# Side-chain replacements in a minibinder directed at a fungal SCP2 domain

The starting design is a minibinder of 65 residues, folded into two helices and modelled against a fungal SCP2 domain-containing protein.

Target sequence: MSIAVEGFKSSALLTQIEEHLKTLTPAQRKEQVSKVKGVFQFNVKNEAGKVQTWTFDLKNGEGSINVGTINGVKPDITIELADQTFVDLADGKANGQKLFMSGKIKVKGAIMLATKLETVLKGAQAQTGFKAKL

Starting design: SKEEMLAEERRIREKYGRIAEEGFNRFAASGSEEGIERGAAFVVFMALQMAIRVFVLYIRWARSQ

Predicted structure:
Amino acid sequence: MSIAVEGFKSSALLTQIEEHLKTLTPAQRKEQVSKVKGVFQFNVKNEAGKVQTWTFDLKNGEGSINVGTINGVKPDITIELADQTFVDLADGKANGQKLFMSGKIKVKGAIMLATKLETVLKGAQAQTGFKAKL
Amino acid sequence: SKEEMLAEERRIREKYGRIAEEGFNRFAASGSEEGIERGAAFVVFMALQMAIRVFVLYIRWARSQ
Repeated sequence: MSIAVEGFKSSALLTQIEEHLKTLTPAQRKEQVSKVKGVFQFNVKNEAGKVQTWTFDLKNGEGSINVGTINGVKPDITIELADQTFVDLADGKANGQKLFMSGKIKVKGAIMLATKLETVLKGAQAQTGFKAKL
Repeated sequence: SKEEMLAEERRIREKYGRIAEEGFNRFAASGSEEGIERGAAFVVFMALQMAIRVFVLYIRWARSQ
């Protein structure tokens, strides 16, 4: 089953990620899920104005990448961005901080997941002041 | 080499961790609910961008072996 969608440059990136995930052992996949414990919905808009959703389930089982939404699974985080922006961020060609500050990337979701993702970002190192404010 | 890939992964993680921390503190400086929510959203996005960058790094290294 292909997760590529015609008219979306992000299809190549998402296919590469899916292929990589298939190379992982069940234990490796479960470790990633246990660290993240989140469902991420990406609403990607191409230059023609078409919006395609992909959902990353890193909360249940061994994880999955899905075209569209997952029936009966509510996303913890929803991210909205342009197709080319998604590709450029993955290639390191775009400044995600600048894009977020300018409103070109919208993120909606549970604040509690942000605390877990800070830990993933920094490993088990120092907790900053943001955890105290959440 | 694997050592070079792991060193680059560490560099990426440290970079995005610093960006996320500084950005969160900046958004949440006022203590307002809106500022804290924007700060949390920023951290989530930076974590996702970092994860994607690390995945791409690893995929490229694995394909070169």

The binder's second helix supplies most of the interface, laying its middle turns against a largely hydrophobic surface. Binder Ala41, Val44 and Phe45 gather around target Val107, with Ala41 and Phe45 also meeting target Phe100. Farther along, binder Gln49 and Ile52 rest on target Leu89 and Ala90 respectively, and the end of the helix reaches target His20. The first helix adds scattered contacts, including that of binder Phe24 with target Phe130.

All structures and outcomes here come from computation; no affinity has been measured. Each variant carries replacements in the binder and is compared with the reference, the best design up to that point, from which it is made.

## p.Gly17Asp

Gly17, in the binder's first helix, only grazes target Leu121. Carrying p.Gly17Asp, the binder is predicted to bind like the reference. The aspartate finds no lasting partner, and binder Ile59 loses contact with target His20. The added charge probably sits too peripherally to matter, and the starting design remains the reference.

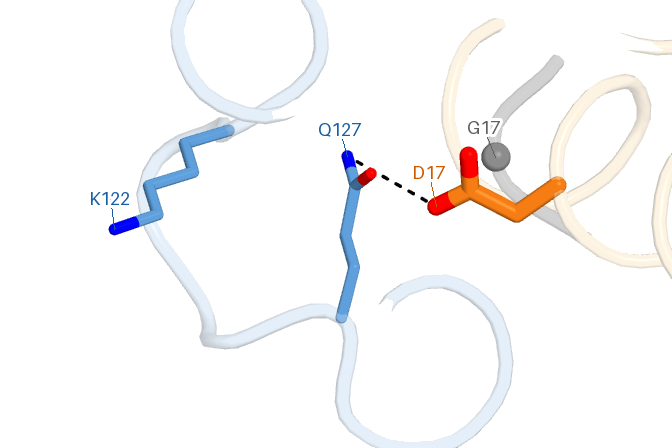
The p.Gly17Asp site, with the old residue in gray, the new one in orange, and target Lys122 and Gln127 in blue. Dashes in these pictures mark polar contacts in a single prediction; only those that persist from model to model count as bonds in the text.

## p.Ala28Glu

Binder Ala28, also in the first helix, makes marginal contact with target Lys133. Should the binder carry p.Ala28Glu, its affinity is expected to hold steady. The glutamate forms no persistent contact despite the nearby lysine, perhaps because both flexible side chains remain solvated. The replacement is not retained.

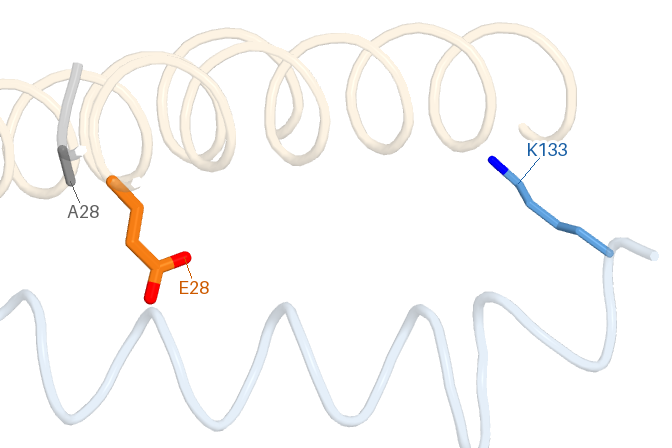
The p.Ala28Glu site with target Lys133.

## p.Glu21Asp

Glu21 of the binder's first helix lies against target Thr128. For this binder, p.Glu21Asp is computed to be binding-neutral. The shorter acid forms a salt bridge with target Lys122 but also approaches the like charge of target Glu118, so attraction and repulsion may cancel. Elsewhere, binder Ile52 gains target Phe86 while binder Ile59 leaves target His20. The reference is unchanged.

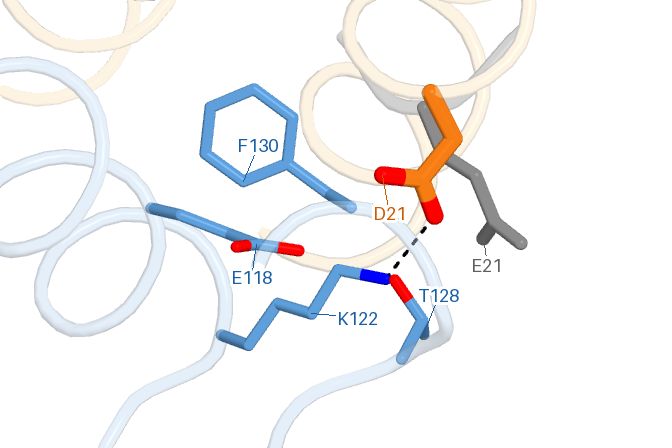
The p.Glu21Asp site with target Glu118, Lys122, Thr128 and Phe130.

## p.Met46His + p.Tyr58Leu

In the second helix, binder Met46 rests on target Gly96 and binder Tyr58 on target His20. One would expect the p.Met46His + p.Tyr58Leu variant to bind far more weakly than the reference. No reliable pose emerges, so its contacts cannot be described. A polar, rigid histidine may fit poorly where flexible methionine lay, but the two replacements cannot be separated here. Neither is kept.

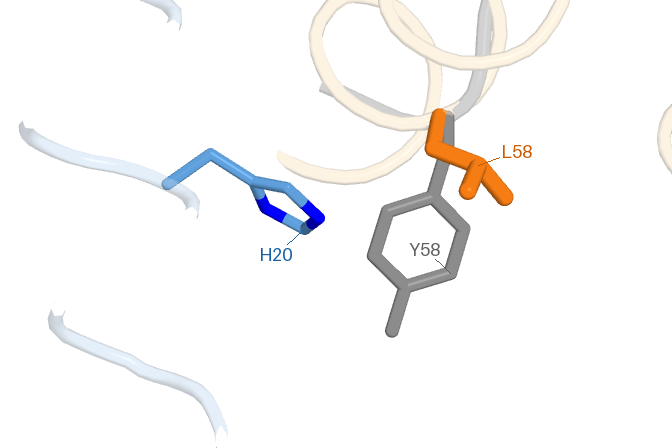
The p.Tyr58Leu replacement, superimposed on the reference pose, with target His20.

## p.Phe45Arg

Binder Phe45, midway along the second helix, is surrounded by target Leu89, Gly96, Phe100, Ile105 and Val107. With p.Phe45Arg, the binder is predicted to hold the target far less firmly. The complex cannot be modelled with confidence. A likely cause is the cost of burying a long, charged side chain among nonpolar neighbours, and the variant is set aside.

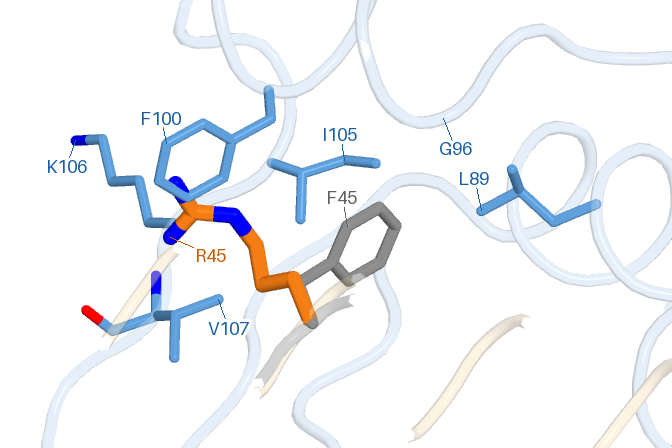
The p.Phe45Arg replacement, superimposed on the reference pose, with target Leu89, Gly96, Phe100, Ile105 and Val107.

## p.Arg38Gln

Binder Arg38, early in the second helix, brushes target Phe100 and Met101. With p.Arg38Gln, the modelled association seems to hold. Glutamine keeps a faint contact with Phe100, while binder Phe42 gains target Met101 and binder Met50 gains target Val120. The positive charge appears dispensable here, but its removal offers no advantage and is not adopted.

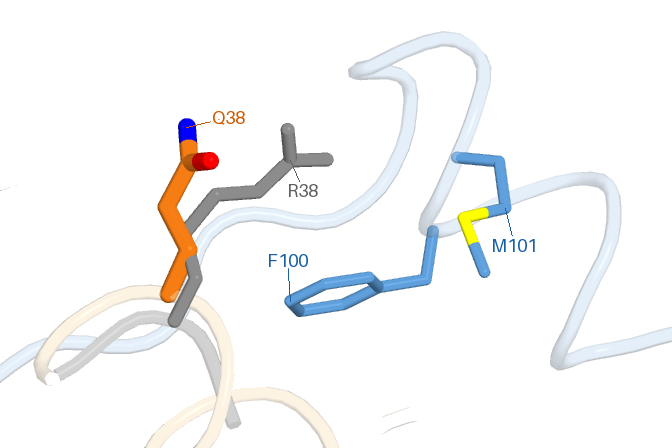
The p.Arg38Gln site with target Phe100 and Met101.

## p.Phe45Val

This replacement removes the binder's aromatic ring from among target Leu89, Gly96, Phe100, Ile105 and Val107. Carrying p.Phe45Val, the binder is predicted to bind better than the reference.

Valine retains the contacts with Gly96, Phe100 and Ile105, and the binder shifts on the target. Binder Gln49 now hydrogen-bonds to the backbone of target Gly96, binder Met46 meets target Gln97, and binder Ile52 meets target Leu89. The contacts of binder Arg53 with target Gly92 and binder Ile59 with target His20 are lost. The compact, still nonpolar side chain plausibly lets the helix settle into a position that suits its neighbours. This variant becomes the reference.

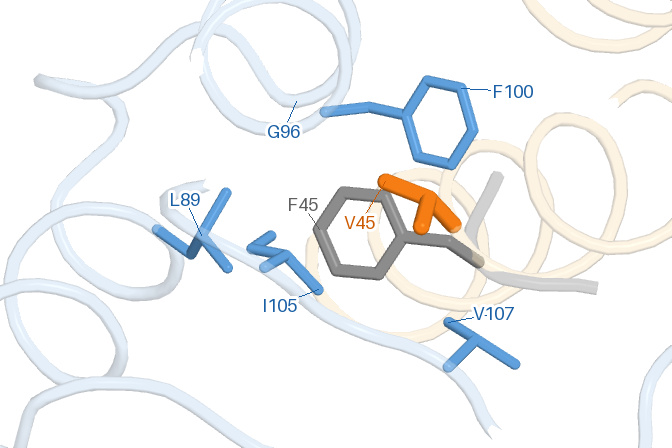
The p.Phe45Val site with target Leu89, Gly96, Phe100, Ile105 and Val107.

## p.Arg13Tyr

Arg13, in the binder's first helix, has no stable target partner in this reference. Should the binder carry p.Arg13Tyr, its predicted affinity stays about the same. Tyrosine is equally unengaged, which may explain the indifference, although the pose moves and binder Val56 reaches target Ala90. Arginine is retained.

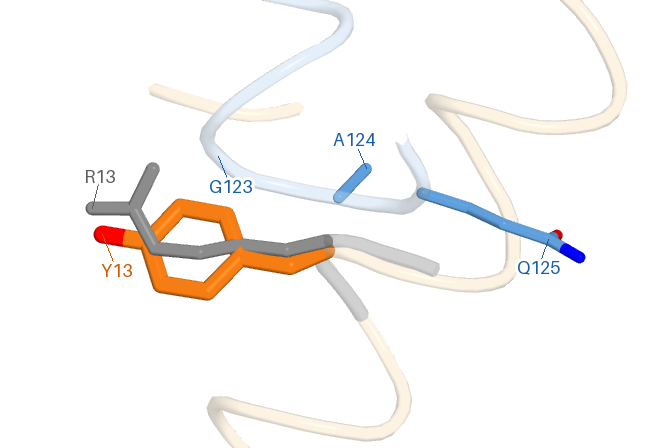
The p.Arg13Tyr site with target Gly123, Ala124 and Gln125.

## p.Val45Leu

Binder Val45 sits against target Gly96, Phe100 and Ile105. For this binder, p.Val45Leu is predicted to hinder binding. Leucine touches the same residues, but packing changes along the helix: binder Val43 and Val44 gain target Glu118 and Ala114 respectively, while binder Ile52 and Phe55 lose target Leu89 and Leu13. Since both leucine and phenylalanine rank below valine, extra bulk here probably disturbs the seating of the helix. Val45 stays.

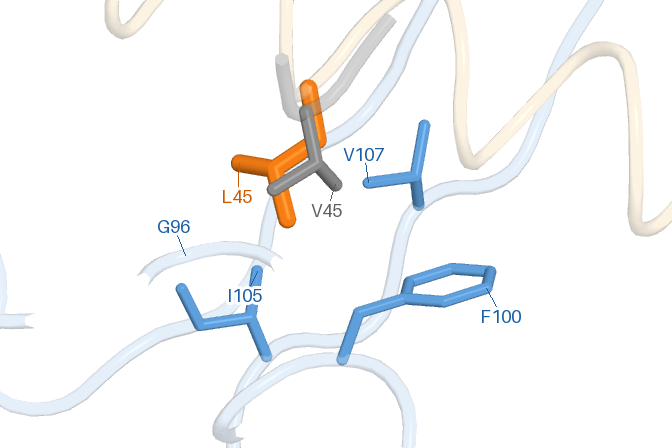
The p.Val45Leu site with target Gly96, Phe100, Ile105 and Val107.

## p.Phe55Ala

Late in the second helix, binder Phe55 covers Leu13, Gln16, Ile17 and His20 on a helix of the target. One would expect the p.Phe55Ala variant to bind about as tightly as the reference. Alanine makes no sustained contact, but binder Ile59, a turn farther on, comes to lie against target Gln16 and His20. That compensation may be why so large a ring can be spared. The reference does not change.

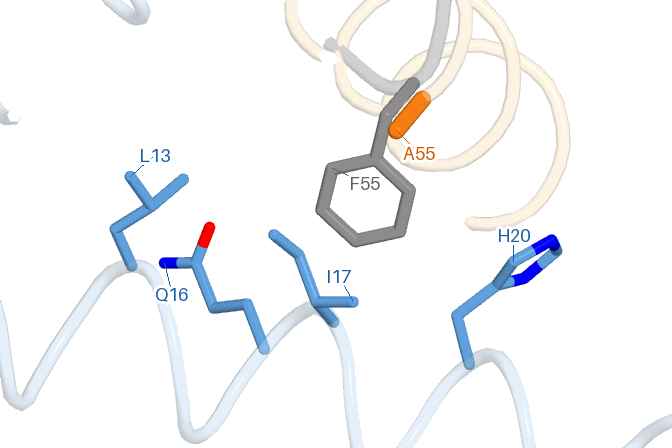
The p.Phe55Ala site with target Leu13, Gln16, Ile17 and His20.

## p.Ala41Lys + p.Phe55Ala

Binder Ala41 touches target Phe100 and Val107, while binder Phe55 covers target Leu13, Gln16, Ile17 and His20. With p.Ala41Lys + p.Phe55Ala, the binder is computed to hold the target more firmly.

Lys41 preserves the alanine's packing and adds a hydrogen bond to the backbone of Val107, in a target strand. Ala55 again lacks a partner, and binder Ile59 takes up target Gln16, Ile17 and His20. Because p.Phe55Ala alone is neutral against the same reference, the gain probably comes from the lysine, whose hydrocarbon stem can lie on a nonpolar surface while its amino group reaches a backbone carbonyl. Both replacements enter the reference.

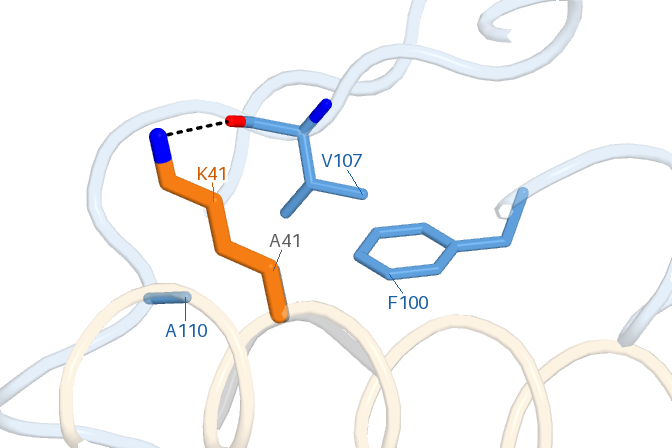
The p.Ala41Lys site with target Phe100, Val107 and Ala110.

## p.Arg13Asp

In the current reference, binder Arg13 lightly contacts target Phe130. With p.Arg13Asp, the predicted association seems to deteriorate. Aspartate has no steady partner, and the contacts do not explain the decline. As uncharged tyrosine is tolerated in an earlier reference, the negative charge or aspartate's low helix propensity may be responsible. The replacement is rejected.

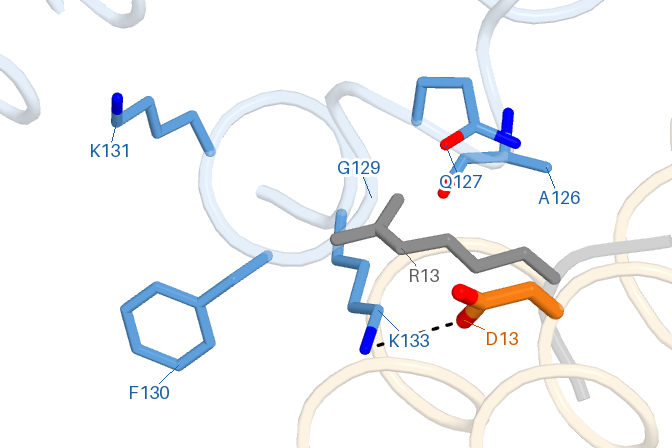
The p.Arg13Asp site with target Ala126, Gln127, Phe130, Lys131 and Lys133.

## p.Ile52Leu

Binder Ile52, in the second helix, contacts the helical target residues Phe86, Leu89 and Ala90. Carrying p.Ile52Leu, the binder is expected to bind better than the reference.

Leucine keeps Phe86 and Ala90 but gives up Leu89, whose backbone now hydrogen-bonds with binder Gln49. Binder Met46 also gains target Gly96, and binder Arg53 gains target Ala90. The two isomers are alike in size and hydrophobicity, so shape is the likely explanation: moving the branch away from the backbone may let neighbouring residues approach more closely. The variant becomes the reference.

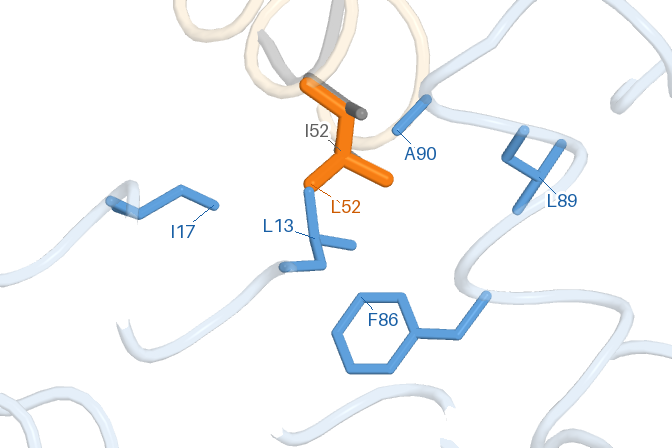
The p.Ile52Leu site with target Leu13, Ile17, Phe86, Leu89 and Ala90.

## p.Phe24Leu

From the first helix, binder Phe24 leans on target Phe130 and Lys133. Should the binder carry p.Phe24Leu, its computed affinity holds steady. Leucine maintains neither contact, and binder Glu37, Val43 and Met46 lose target Ile111, Ala114 and Gly96 respectively. These contacts may contribute little, since nothing visibly offsets their loss. Phe24 remains.

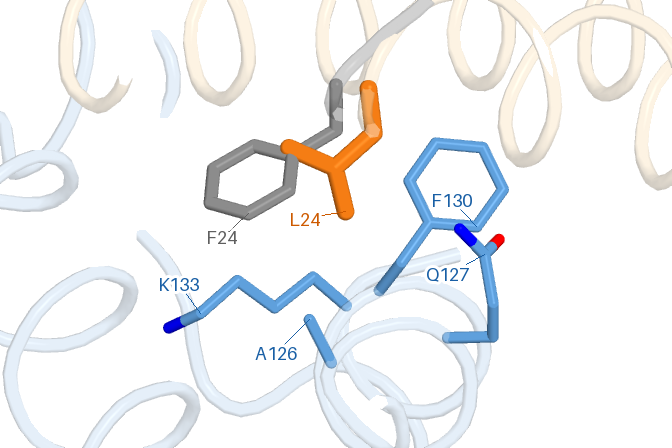
The p.Phe24Leu site with target Ala126, Gln127, Phe130 and Lys133.

## p.Lys2Leu + p.Tyr58Arg

Binder Lys2 has no regular contact with the target, whereas binder Tyr58 rests on target His20. For this binder, p.Lys2Leu + p.Tyr58Arg is predicted to be binding-neutral. Leu2 is likewise unengaged, and Arg58 only skims His20. Unless the effects cancel, the aromatic contact seems to matter little. Neither replacement is carried forward.

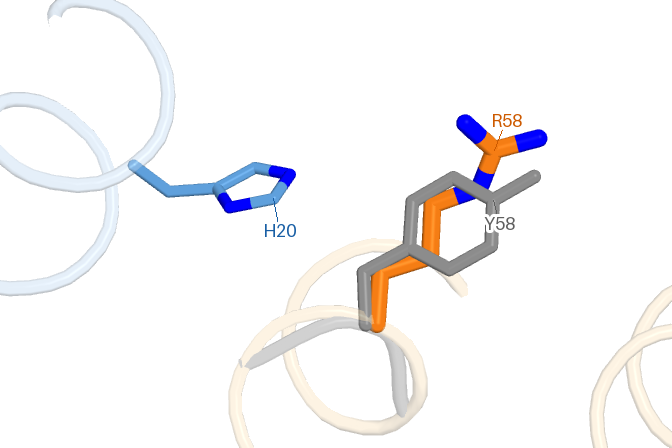
The p.Tyr58Arg site with target His20.

## p.Lys41Ile + p.Phe42Tyr

Binder Lys41 lies on target Phe100 and Val107 and bonds to the latter's backbone, while binder Phe42 contacts target Gln97 and Phe100. One would expect the p.Lys41Ile + p.Phe42Tyr variant to bind more weakly than the reference.

Both new residues keep the packing partners, but Ile41 cannot make the backbone hydrogen bond. Tyr42 adds a hydrogen bond to target Gln97, which binder Ile19 now also touches, and binder Val44 loses target Ile79. Loss of the lysine's bond is a plausible cause, consistent with the comparison between alanine and lysine, though tyrosine may share the responsibility. The reference stands.

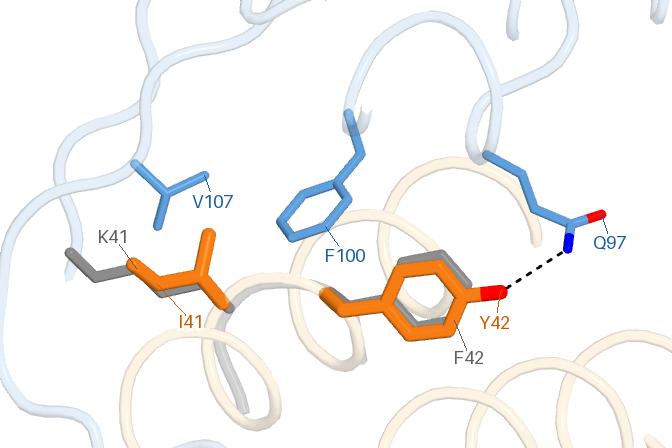
The p.Lys41Ile + p.Phe42Tyr sites with target Gln97, Phe100 and Val107.

## p.Tyr58Lys

Here binder Tyr58, which lies against target His20, is replaced on its own. With p.Tyr58Lys, the binder is predicted to hold the target about as firmly. Lysine makes only glancing contact with His20, and binder Glu37, Val43 and Val44 lose target Ile111, Ala114 and Ile79 respectively. As with arginine, the result suggests that this position needs no ring. The replacement is not adopted.

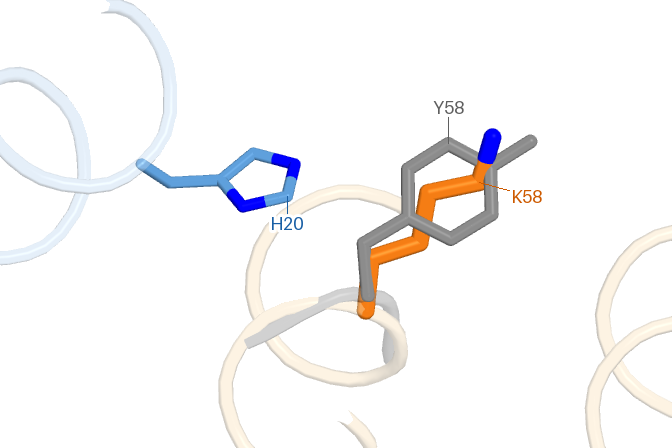
The p.Tyr58Lys site with target His20.

## The design with p.Ala41Lys + p.Phe45Val + p.Ile52Leu + p.Phe55Ala

The best design combines these replacements, all in the second helix. It is predicted to bind far better than the starting design, and its interface is modelled with confidence.

Final design: SKEEMLAEERRIREKYGRIAEEGFNRFAASGSEEGIERGAKFVVVMALQMALRVAVLYIRWARSQ

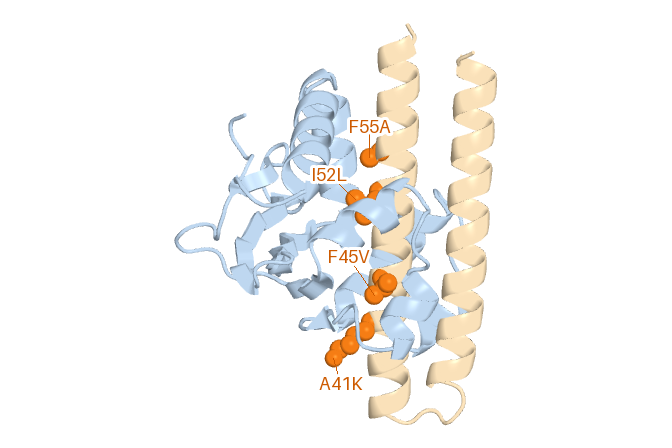
The whole final complex, with the target in pale blue, the binder in pale orange, and side chains that differ from the start as orange spheres.

The predictions favor a helix whose nonpolar face fits the target closely. Binder position 45 does best with a small hydrophobic side chain against target Gly96, Phe100 and Ile105, and position 52 with leucine rather than isoleucine against target Phe86 and Ala90. Binder Val44, Ala47 and Leu48 complete this face, though no variant tests them. Beside it, polar side chains reach the target's backbone: binder Lys41 bonds to target Val107, and binder Gln49, itself unvaried, to target Leu89, Ala94 and Gly96.

Aromatic rings at binder positions 24, 55 and 58 appear individually dispensable, and acids added at 17 or 28 bring no predicted benefit. The predictions disfavor bulk and especially arginine at 45, aspartate at 13, and the pairings of His46 with Leu58 and Ile41 with Tyr42.